# Fitting a nanobody to a TrmB family regulator

This site asks a binder to deal with two kinds of chemistry at once. Its helices mix lysines and arginines with patches of aliphatic carbon, while a neighbouring loop presents aromatic rings and a glycine. Covering the nonpolar surface risks burying charges that would rather stay in water.

The target is a TrmB family transcriptional regulator from a Thermoplasmata archaeon, possibly just one domain of it. None of these nanobodies has been made or assayed, so every structure and binding effect here is a prediction.

Target: MKRKCCCFTMEEQKSTKTLNRIFLDIFESRVKAKIYLYLLRREHDTSENIITYTGFYPSTVRKALFEMFEQNIVYRKKVKKNSKGNNPYTYYPVSPIKILRKYTKNIESKFNSVINKDGRYIKIKIEMGKGDKA

Starting nanobody: QVQLQESGGGLVQPGGSLRLSCSASGSIFSKYPMGWYRQALGKQRELVANIASNGRTRYIDSVKGRFTISRDNAKNMVYLQMNSLKPEDTAVYFCNADGLLSGDTDDLGEYWGQGTQVTVSS

Modelled complex:
Amino acid sequence: MKRKCCCFTMEEQKSTKTLNRIFLDIFESRVKAKIYLYLLRREHDTSENIITYTGFYPSTVRKALFEMFEQNIVYRKKVKKNSKGNNPYTYYPVSPIKILRKYTKNIESKFNSVINKDGRYIKIKIEMGKGDKA
Amino acid sequence: QVQLQESGGGLVQPGGSLRLSCSASGSIFSKYPMGWYRQALGKQRELVANIASNGRTRYIDSVKGRFTISRDNAKNMVYLQMNSLKPEDTAVYFCNADGLLSGDTDDLGEYWGQGTQVTVSS
Repeated sequence: MKRKCCCFTMEEQKSTKTLNRIFLDIFESRVKAKIYLYLLRREHDTSENIITYTGFYPSTVRKALFEMFEQNIVYRKKVKKNSKGNNPYTYYPVSPIKILRKYTKNIESKFNSVINKDGRYIKIKIEMGKGDKA
Repeated sequence: QVQLQESGGGLVQPGGSLRLSCSASGSIFSKYPMGWYRQALGKQRELVANIASNGRTRYIDSVKGRFTISRDNAKNMVYLQMNSLKPEDTAVYFCNADGLLSGDTDDLGEYWGQGTQVTVSS
């Protein structure tokens, strides 16, 4: 049985389309959204396997993974297998809730930089709900 | 919603040929990029070939020159012609429609068929 994405409480039947829209909106990149959702399903993988699954050109995947790493969308660990200094990375998705908190914090900061007046500001909080609430 | 159903799998000798078919629901089929993936026992699912809505095709290196993907938008069908089959082509083959990979549709769904077994053995 494949492990579900553990970061959102969602019915399995609607999850893929909804997740695609969420991460397309957040990442503004179909390539990054595809890679991120792949990693959520596989829990972790190498760039070689990501290339094989997606069929994107190797340069497209490697560029996207580099940018996602720099943006803290993924993190990585060395695979102990190859010769000295050339061990490939295995990539892991940063938790979706962390991605969402970072995204909303950026929006909050931008909004407050424009509308902040008289010391008032908007503060956005994200808290985990439980399965009975939409 | 897109529903996909594969057919055409079976047992074939090395060097033989098979033609896989994938029927897709809905009149919006022509807007989706479509693909064939395969998963051998104990291995990760991998892309085999895909075809864009405009008909442009791509293949993984191990099948180039042997496999041909095509689509018939009037019949909502995607095909994979597999020639010169080898034992390493043995796998379950899945049809895929992926709205996320297309800029041509607002439907961001990822759709898969049930899979059809292809076995290449003496």

Numbering runs sequentially along each chain, without an antibody scheme. All mutations are in the nanobody, and each mutant is built on and compared with the incumbent, the best design so far.

## CDR2 and the target's aromatic loop

The first mutant combines R56Y and R58T. Binder R56 has no lasting contact, while R58 lies against target G55 and hydrogen-bonds to its backbone. Predicted affinity increases, making this the incumbent. Y56 rests on target G55, F56 and Y57, and T58 hydrogen-bonds to the backbone of target T52. Binder N50 gains bonds to the backbone of target T52 and Y53, though binder Y37 loses its contact with Y53. A ring and a short polar side chain plausibly fit this surface more closely than two arginines, but their contributions cannot be separated.

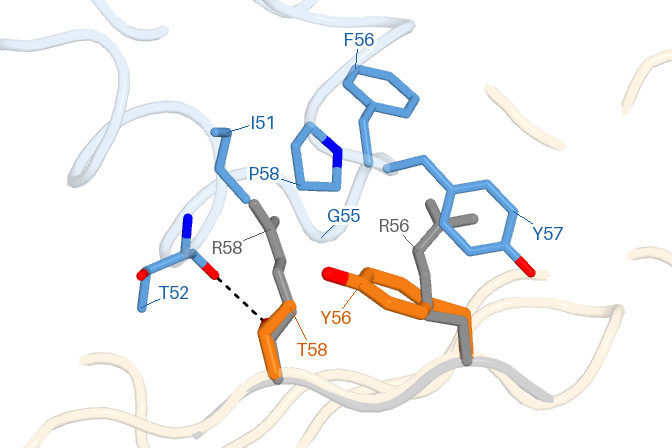
R56Y and R58T near target T52, G55, F56 and Y57, with the old binder overlaid on the new pose (old side chains gray, new orange, target blue). Dashes in these pictures mark polar contacts in a single prediction; the discussion ignores those that don't recur across predictions.

## CDR2 and the middle of CDR3

Next come N54D and L100W. Binder N54 grazes target Y57, while L100 sits against target N20, A33 and K34, its backbone bonded to R30. The result is a large predicted loss. No reliable pose emerges, so the contacts offer no explanation.

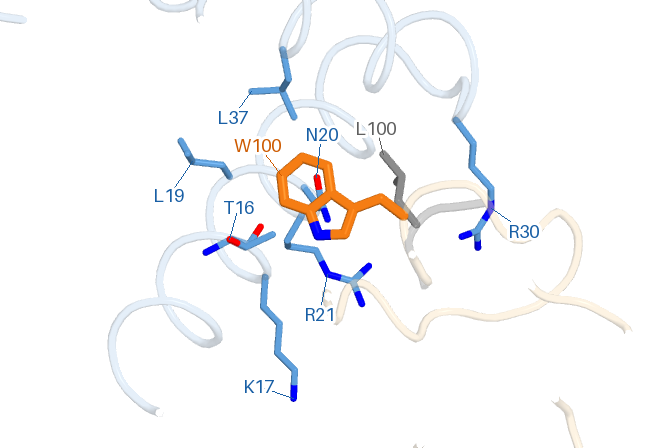
L100W overlaid on the earlier pose, near target N20, R30 and L37.

N50R and Y56L replace the asparagine bonded to the target's T52 and Y53 backbone and the tyrosine covering its loop. This mutant is predicted to bind far worse and has no dependable pose. Arginine may be too long for those close hydrogen bonds, and leucine lacks a flat ring; either could be responsible.

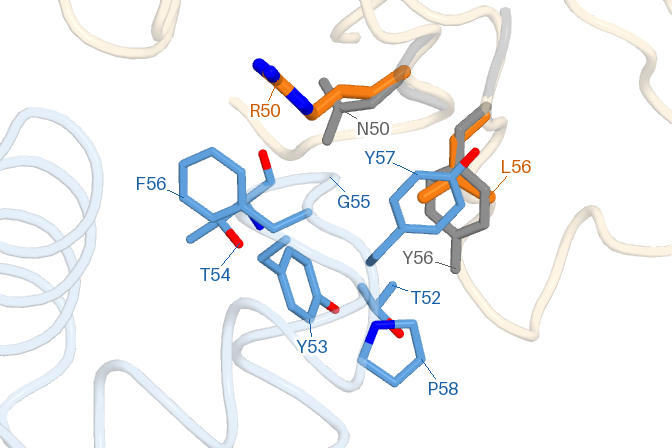
N50R and Y56L overlaid on the earlier pose, beside target T52 through P58.

N54D and L100W return with G103E, which replaces a glycine that only brushes target R30. Predicted affinity decreases, though less than with the pair alone. D54 hydrogen-bonds to target Y57, W100 lies against target N20, R30, A33 and K34, and E103 remains peripheral. Binder L108 loses its hold on target N20, suggesting that the indole is accommodated at a cost to the rest of CDR3.

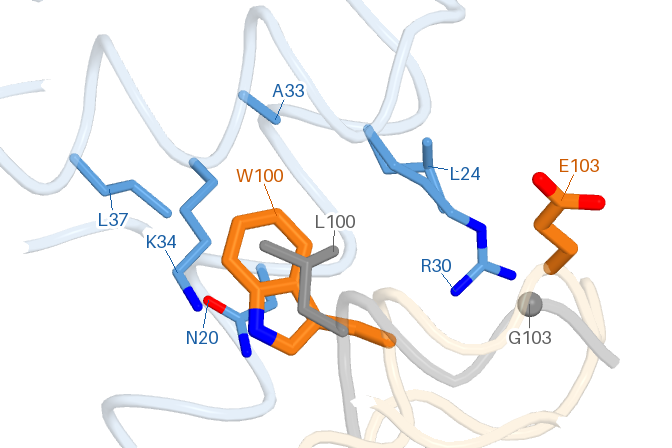
L100W and G103E with target N20, R30, A33 and K34.

Y59Q, G103W and D107Y alter residues that only skim target T52, R30 and K17, respectively. The predicted loss is large, and the binder cannot be placed with confidence. Such light contacts do not explain it, although two new aromatics could reshape CDR3.

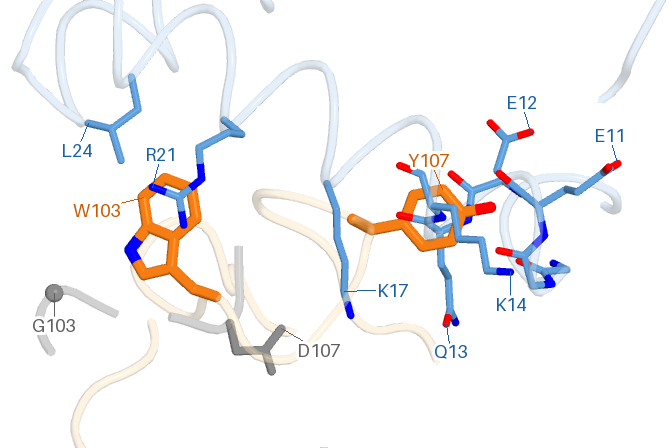
G103W and D107Y overlaid on the earlier pose, near target K17, R21 and L24.

L100W and G103E now appear without N54D, again replacing the leucine against target A33 and K34 and the glycine near R30. The pair is predicted to bind far worse than the incumbent, with an uncertain pose. Since the version with N54D loses less, aspartate seems helpful in this background.

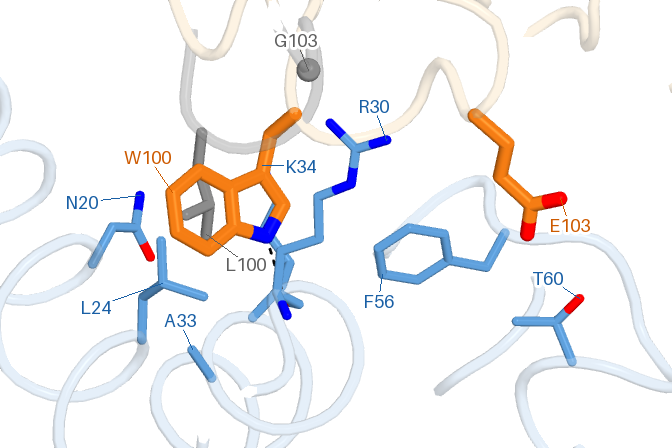
L100W and G103E near target N20, R30 and K34.

Y56L, T58R and G103M change the ring on the target's loop, the threonine bonded to target T52 and the glycine beside target R30. Predicted affinity drops sharply, leaving no trustworthy pose. Undoing the close CDR2 fit is a likely cause, though methionine may contribute.

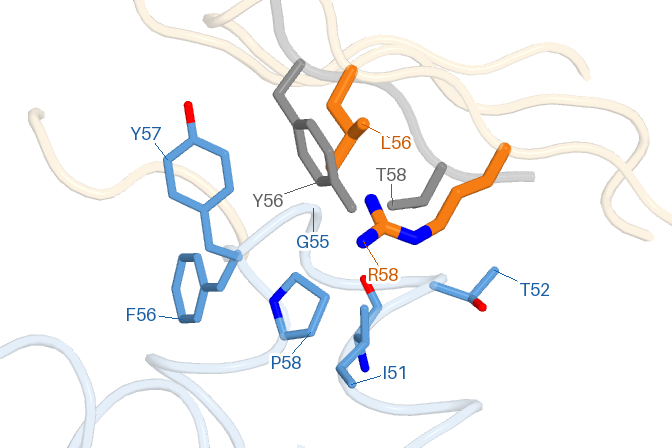
Y56L and T58R beside target T52, G55, F56 and Y57.

Y56W with L100Q enlarges the ring on target G55, F56 and Y57 and puts an amide in place of the leucine against target A33. A large predicted loss follows, without a settled pose. Position 56 may need more than just any aromatic, or glutamine may be too polar for the helical patch.

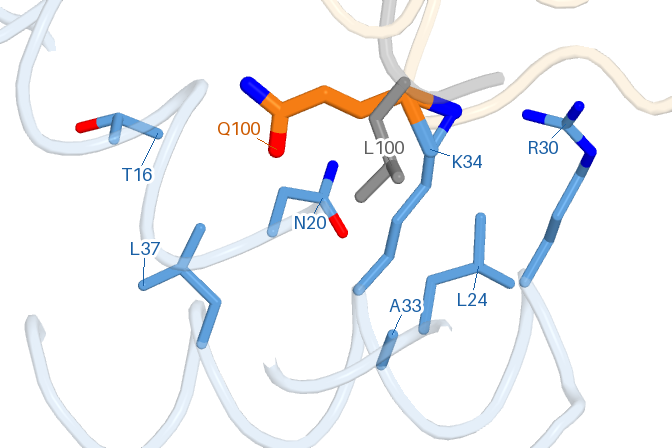
L100Q near target N20, A33, K34 and L37.

## CDR3 along the basic helices

D98W and L108P replace an aspartate paired with target K34 and a leucine that touches target N20, R21 and L24 and bonds to N20 through its backbone. The mutant is predicted to bind much worse, and its placement is unresolved. Tryptophan cannot form the salt bridge, and proline restricts the backbone and removes its NH, so both are plausible culprits.

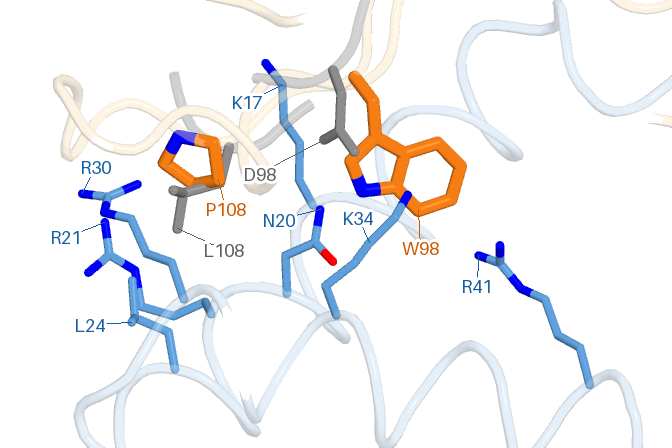
D98W and L108P overlaid on the earlier pose, near target N20, R21, L24 and K34.

G99L is combined with L100W and G103E. Both glycines barely reach target R30, while L100 occupies the patch at target N20, A33 and K34. This brings a predicted gain, and all three mutations are carried forward. W100 keeps the leucine's contacts and extends to target L37. Binder Y56 adds target P58, and binder E110 engages target Q13 and T16, although L108 gives up packing against target N20 and L24.

Because L100W with G103E alone gives a large predicted loss, G99L makes the difference here. Yet L99 has no persistent target contact. It may restrict the flexible loop to a shape that seats the tryptophan well.

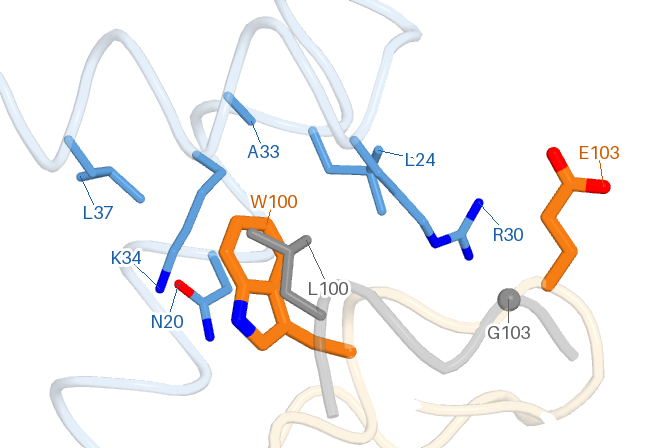
L100W and G103E with target R30, A33, K34 and L37.

## The CDR2 turn and the end of CDR3

N54L and Y111D replace an asparagine now resting on target Y57 and a tyrosine hydrogen-bonded to target K17. Predicted affinity falls steeply, with no convincing pose. Aspartate near lysine sounds attractive, but it may be too short to take over from tyrosine, and leucine also removes a polar group beside target Y57.

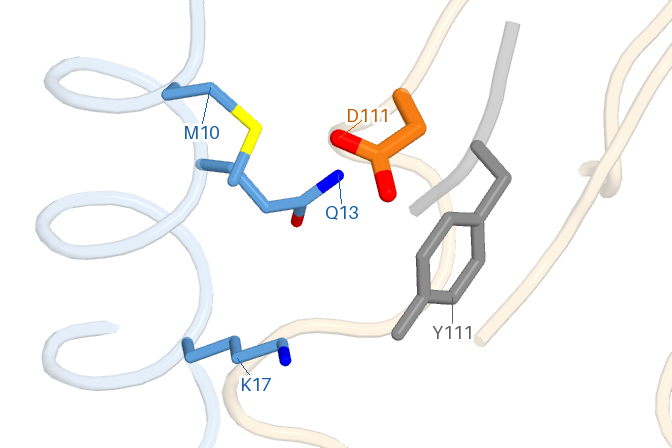
Y111D overlaid on the earlier pose, near target M10, Q13 and K17.

A52S and N54D change an alanine that just reaches target G55 and that same asparagine on target Y57. The mutant is predicted to bind better and becomes the incumbent. S52 still makes little contact, while D54 keeps the packing and adds a hydrogen bond to target Y57. A carboxylate is a good acceptor for a tyrosine hydroxyl, which fits the earlier hint about N54D, but serine may share the credit.

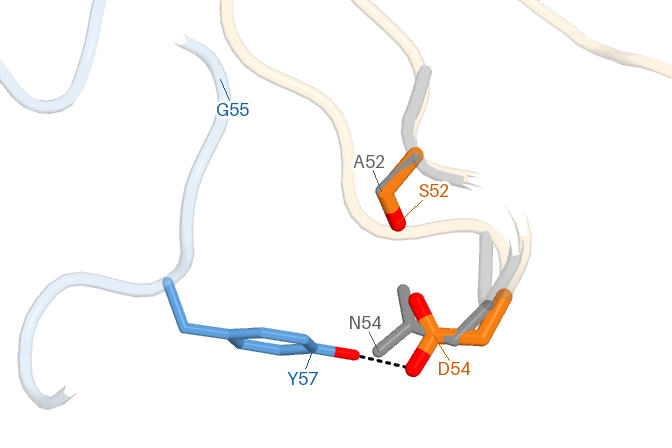
A52S and N54D beside target G55 and Y57.

## CDR3 from position 100 onward

L101I and S102D alter the leucine lying on target K34 and F56 and a serine at the fringe of target R30. The predicted loss is large, and no firm pose is found. Isoleucine branches closer to the backbone and may fit poorly, or the added charge may disturb the loop.

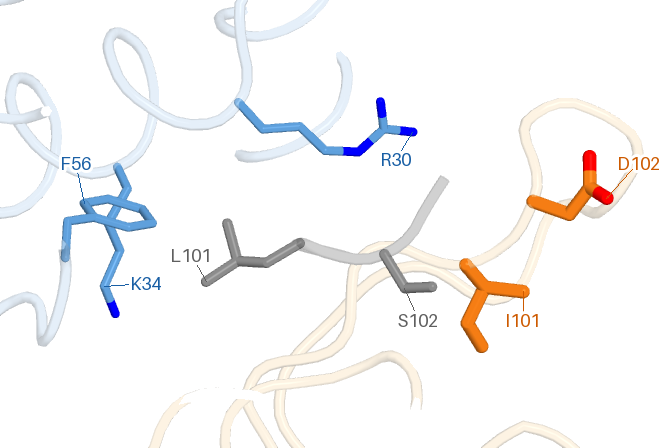
L101I and S102D overlaid on the earlier pose, near target R30, K34 and F56.

S102Q, D107Y and E110A replace that serine, an aspartate now salt-bridged to target K17, and a glutamate touching target Q13, T16 and N20. Predicted affinity decreases greatly, and the pose is unreliable. Removing two acids from a basic surface probably costs both attraction and specific polar contacts.

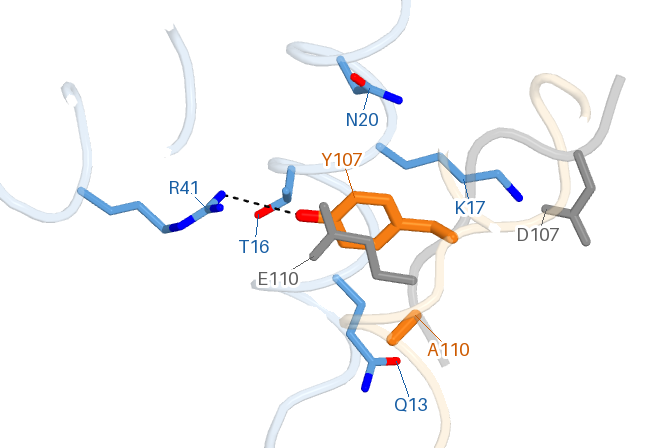
D107Y and E110A near target Q13, T16, K17 and N20.

W100H with S102D shrinks the ring spanning target N20, A33, K34 and L37 and charges the serine near target R30. This is predicted to bind far worse, again without a clear pose. Histidine offers less nonpolar surface, but S102D clouds the attribution.

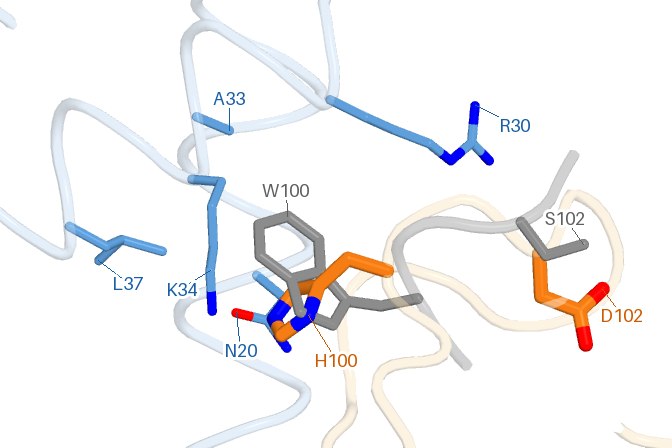
W100H and S102D overlaid on the earlier pose, near target R30, A33, K34 and L37.

L108Y, G109D and E110R rewrite a stretch in which the leucine touches target N20 and R21, the glycine skims Q13 and K17, and the glutamate contacts Q13, T16 and N20. The outcome is a large predicted loss with no credible pose. Charge reversal near target K17 and a less flexible backbone are both possible causes.

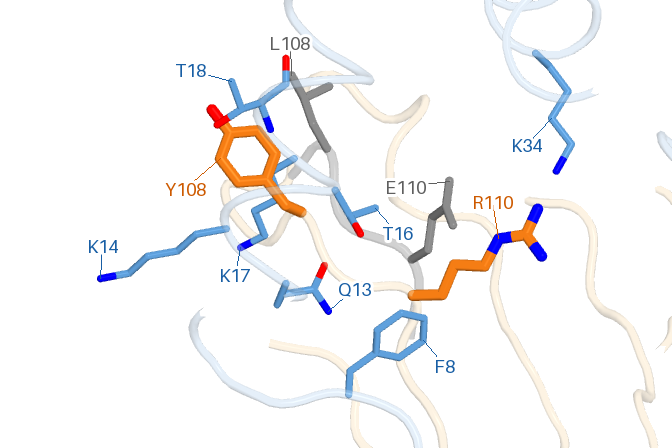
L108Y and E110R overlaid on the earlier pose, near target Q13, T16 and K17.

Y59S, L101D and S102D replace two marginal contacts, with target T52 and R30, along with the leucine on target K34 and F56. Predicted affinity decreases sharply. D101 loses both of the leucine's partners, and neither new aspartate does more than graze target R30. Binder E110 loses contacts with target T16 and N20, and scattered new packing elsewhere does not compensate. Position 101 seems to need leucine's nonpolar shape, even beside a lysine.

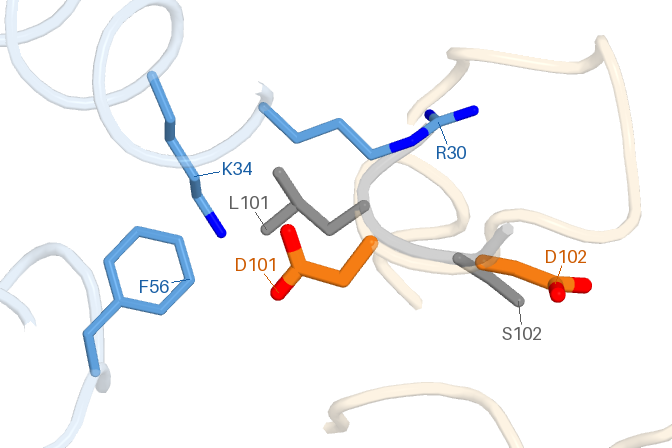
L101D and S102D with target R30, K34 and F56.

## The complete interface

The best design carries A52S, N54D, R56Y, R58T, G99L, L100W and G103E. It has a confidently modelled interface and is predicted to bind far better than the starting nanobody.

Final nanobody: QVQLQESGGGLVQPGGSLRLSCSASGSIFSKYPMGWYRQALGKQRELVANISSDGYTTYIDSVKGRFTISRDNAKNMVYLQMNSLKPEDTAVYFCNADLWLSEDTDDLGEYWGQGTQVTVSS

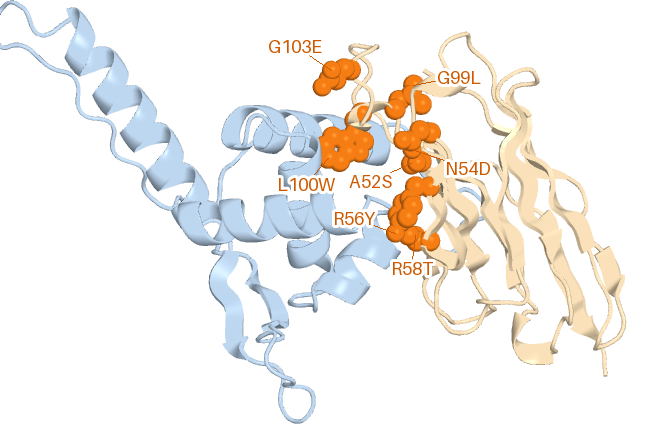
The final complex, with the target pale blue, the binder pale orange and the mutated side chains as orange spheres.

In CDR2, the predictions favor short polar side chains at N50 and T58 to bond with the target backbone around T52 and Y53. They also favor Y56 across the target's G55 to P58 stretch and an acceptor, D54, beside target Y57.

In CDR3, they favor L101 against target K34 and F56, and W100 reaching target A33 and L37, though tryptophan comes out ahead only alongside G99L. Binder D98 and D107 pair with target K34 and K17, while L108, E110 and Y111 line the target helix from Q13 to R21.

The predictions argue against removing those acids, putting a long side chain at 50, making 100 or 101 polar, or adding aspartate merely because a positive target residue is nearby. These warnings come from combined mutations, so blame at any single position remains tentative.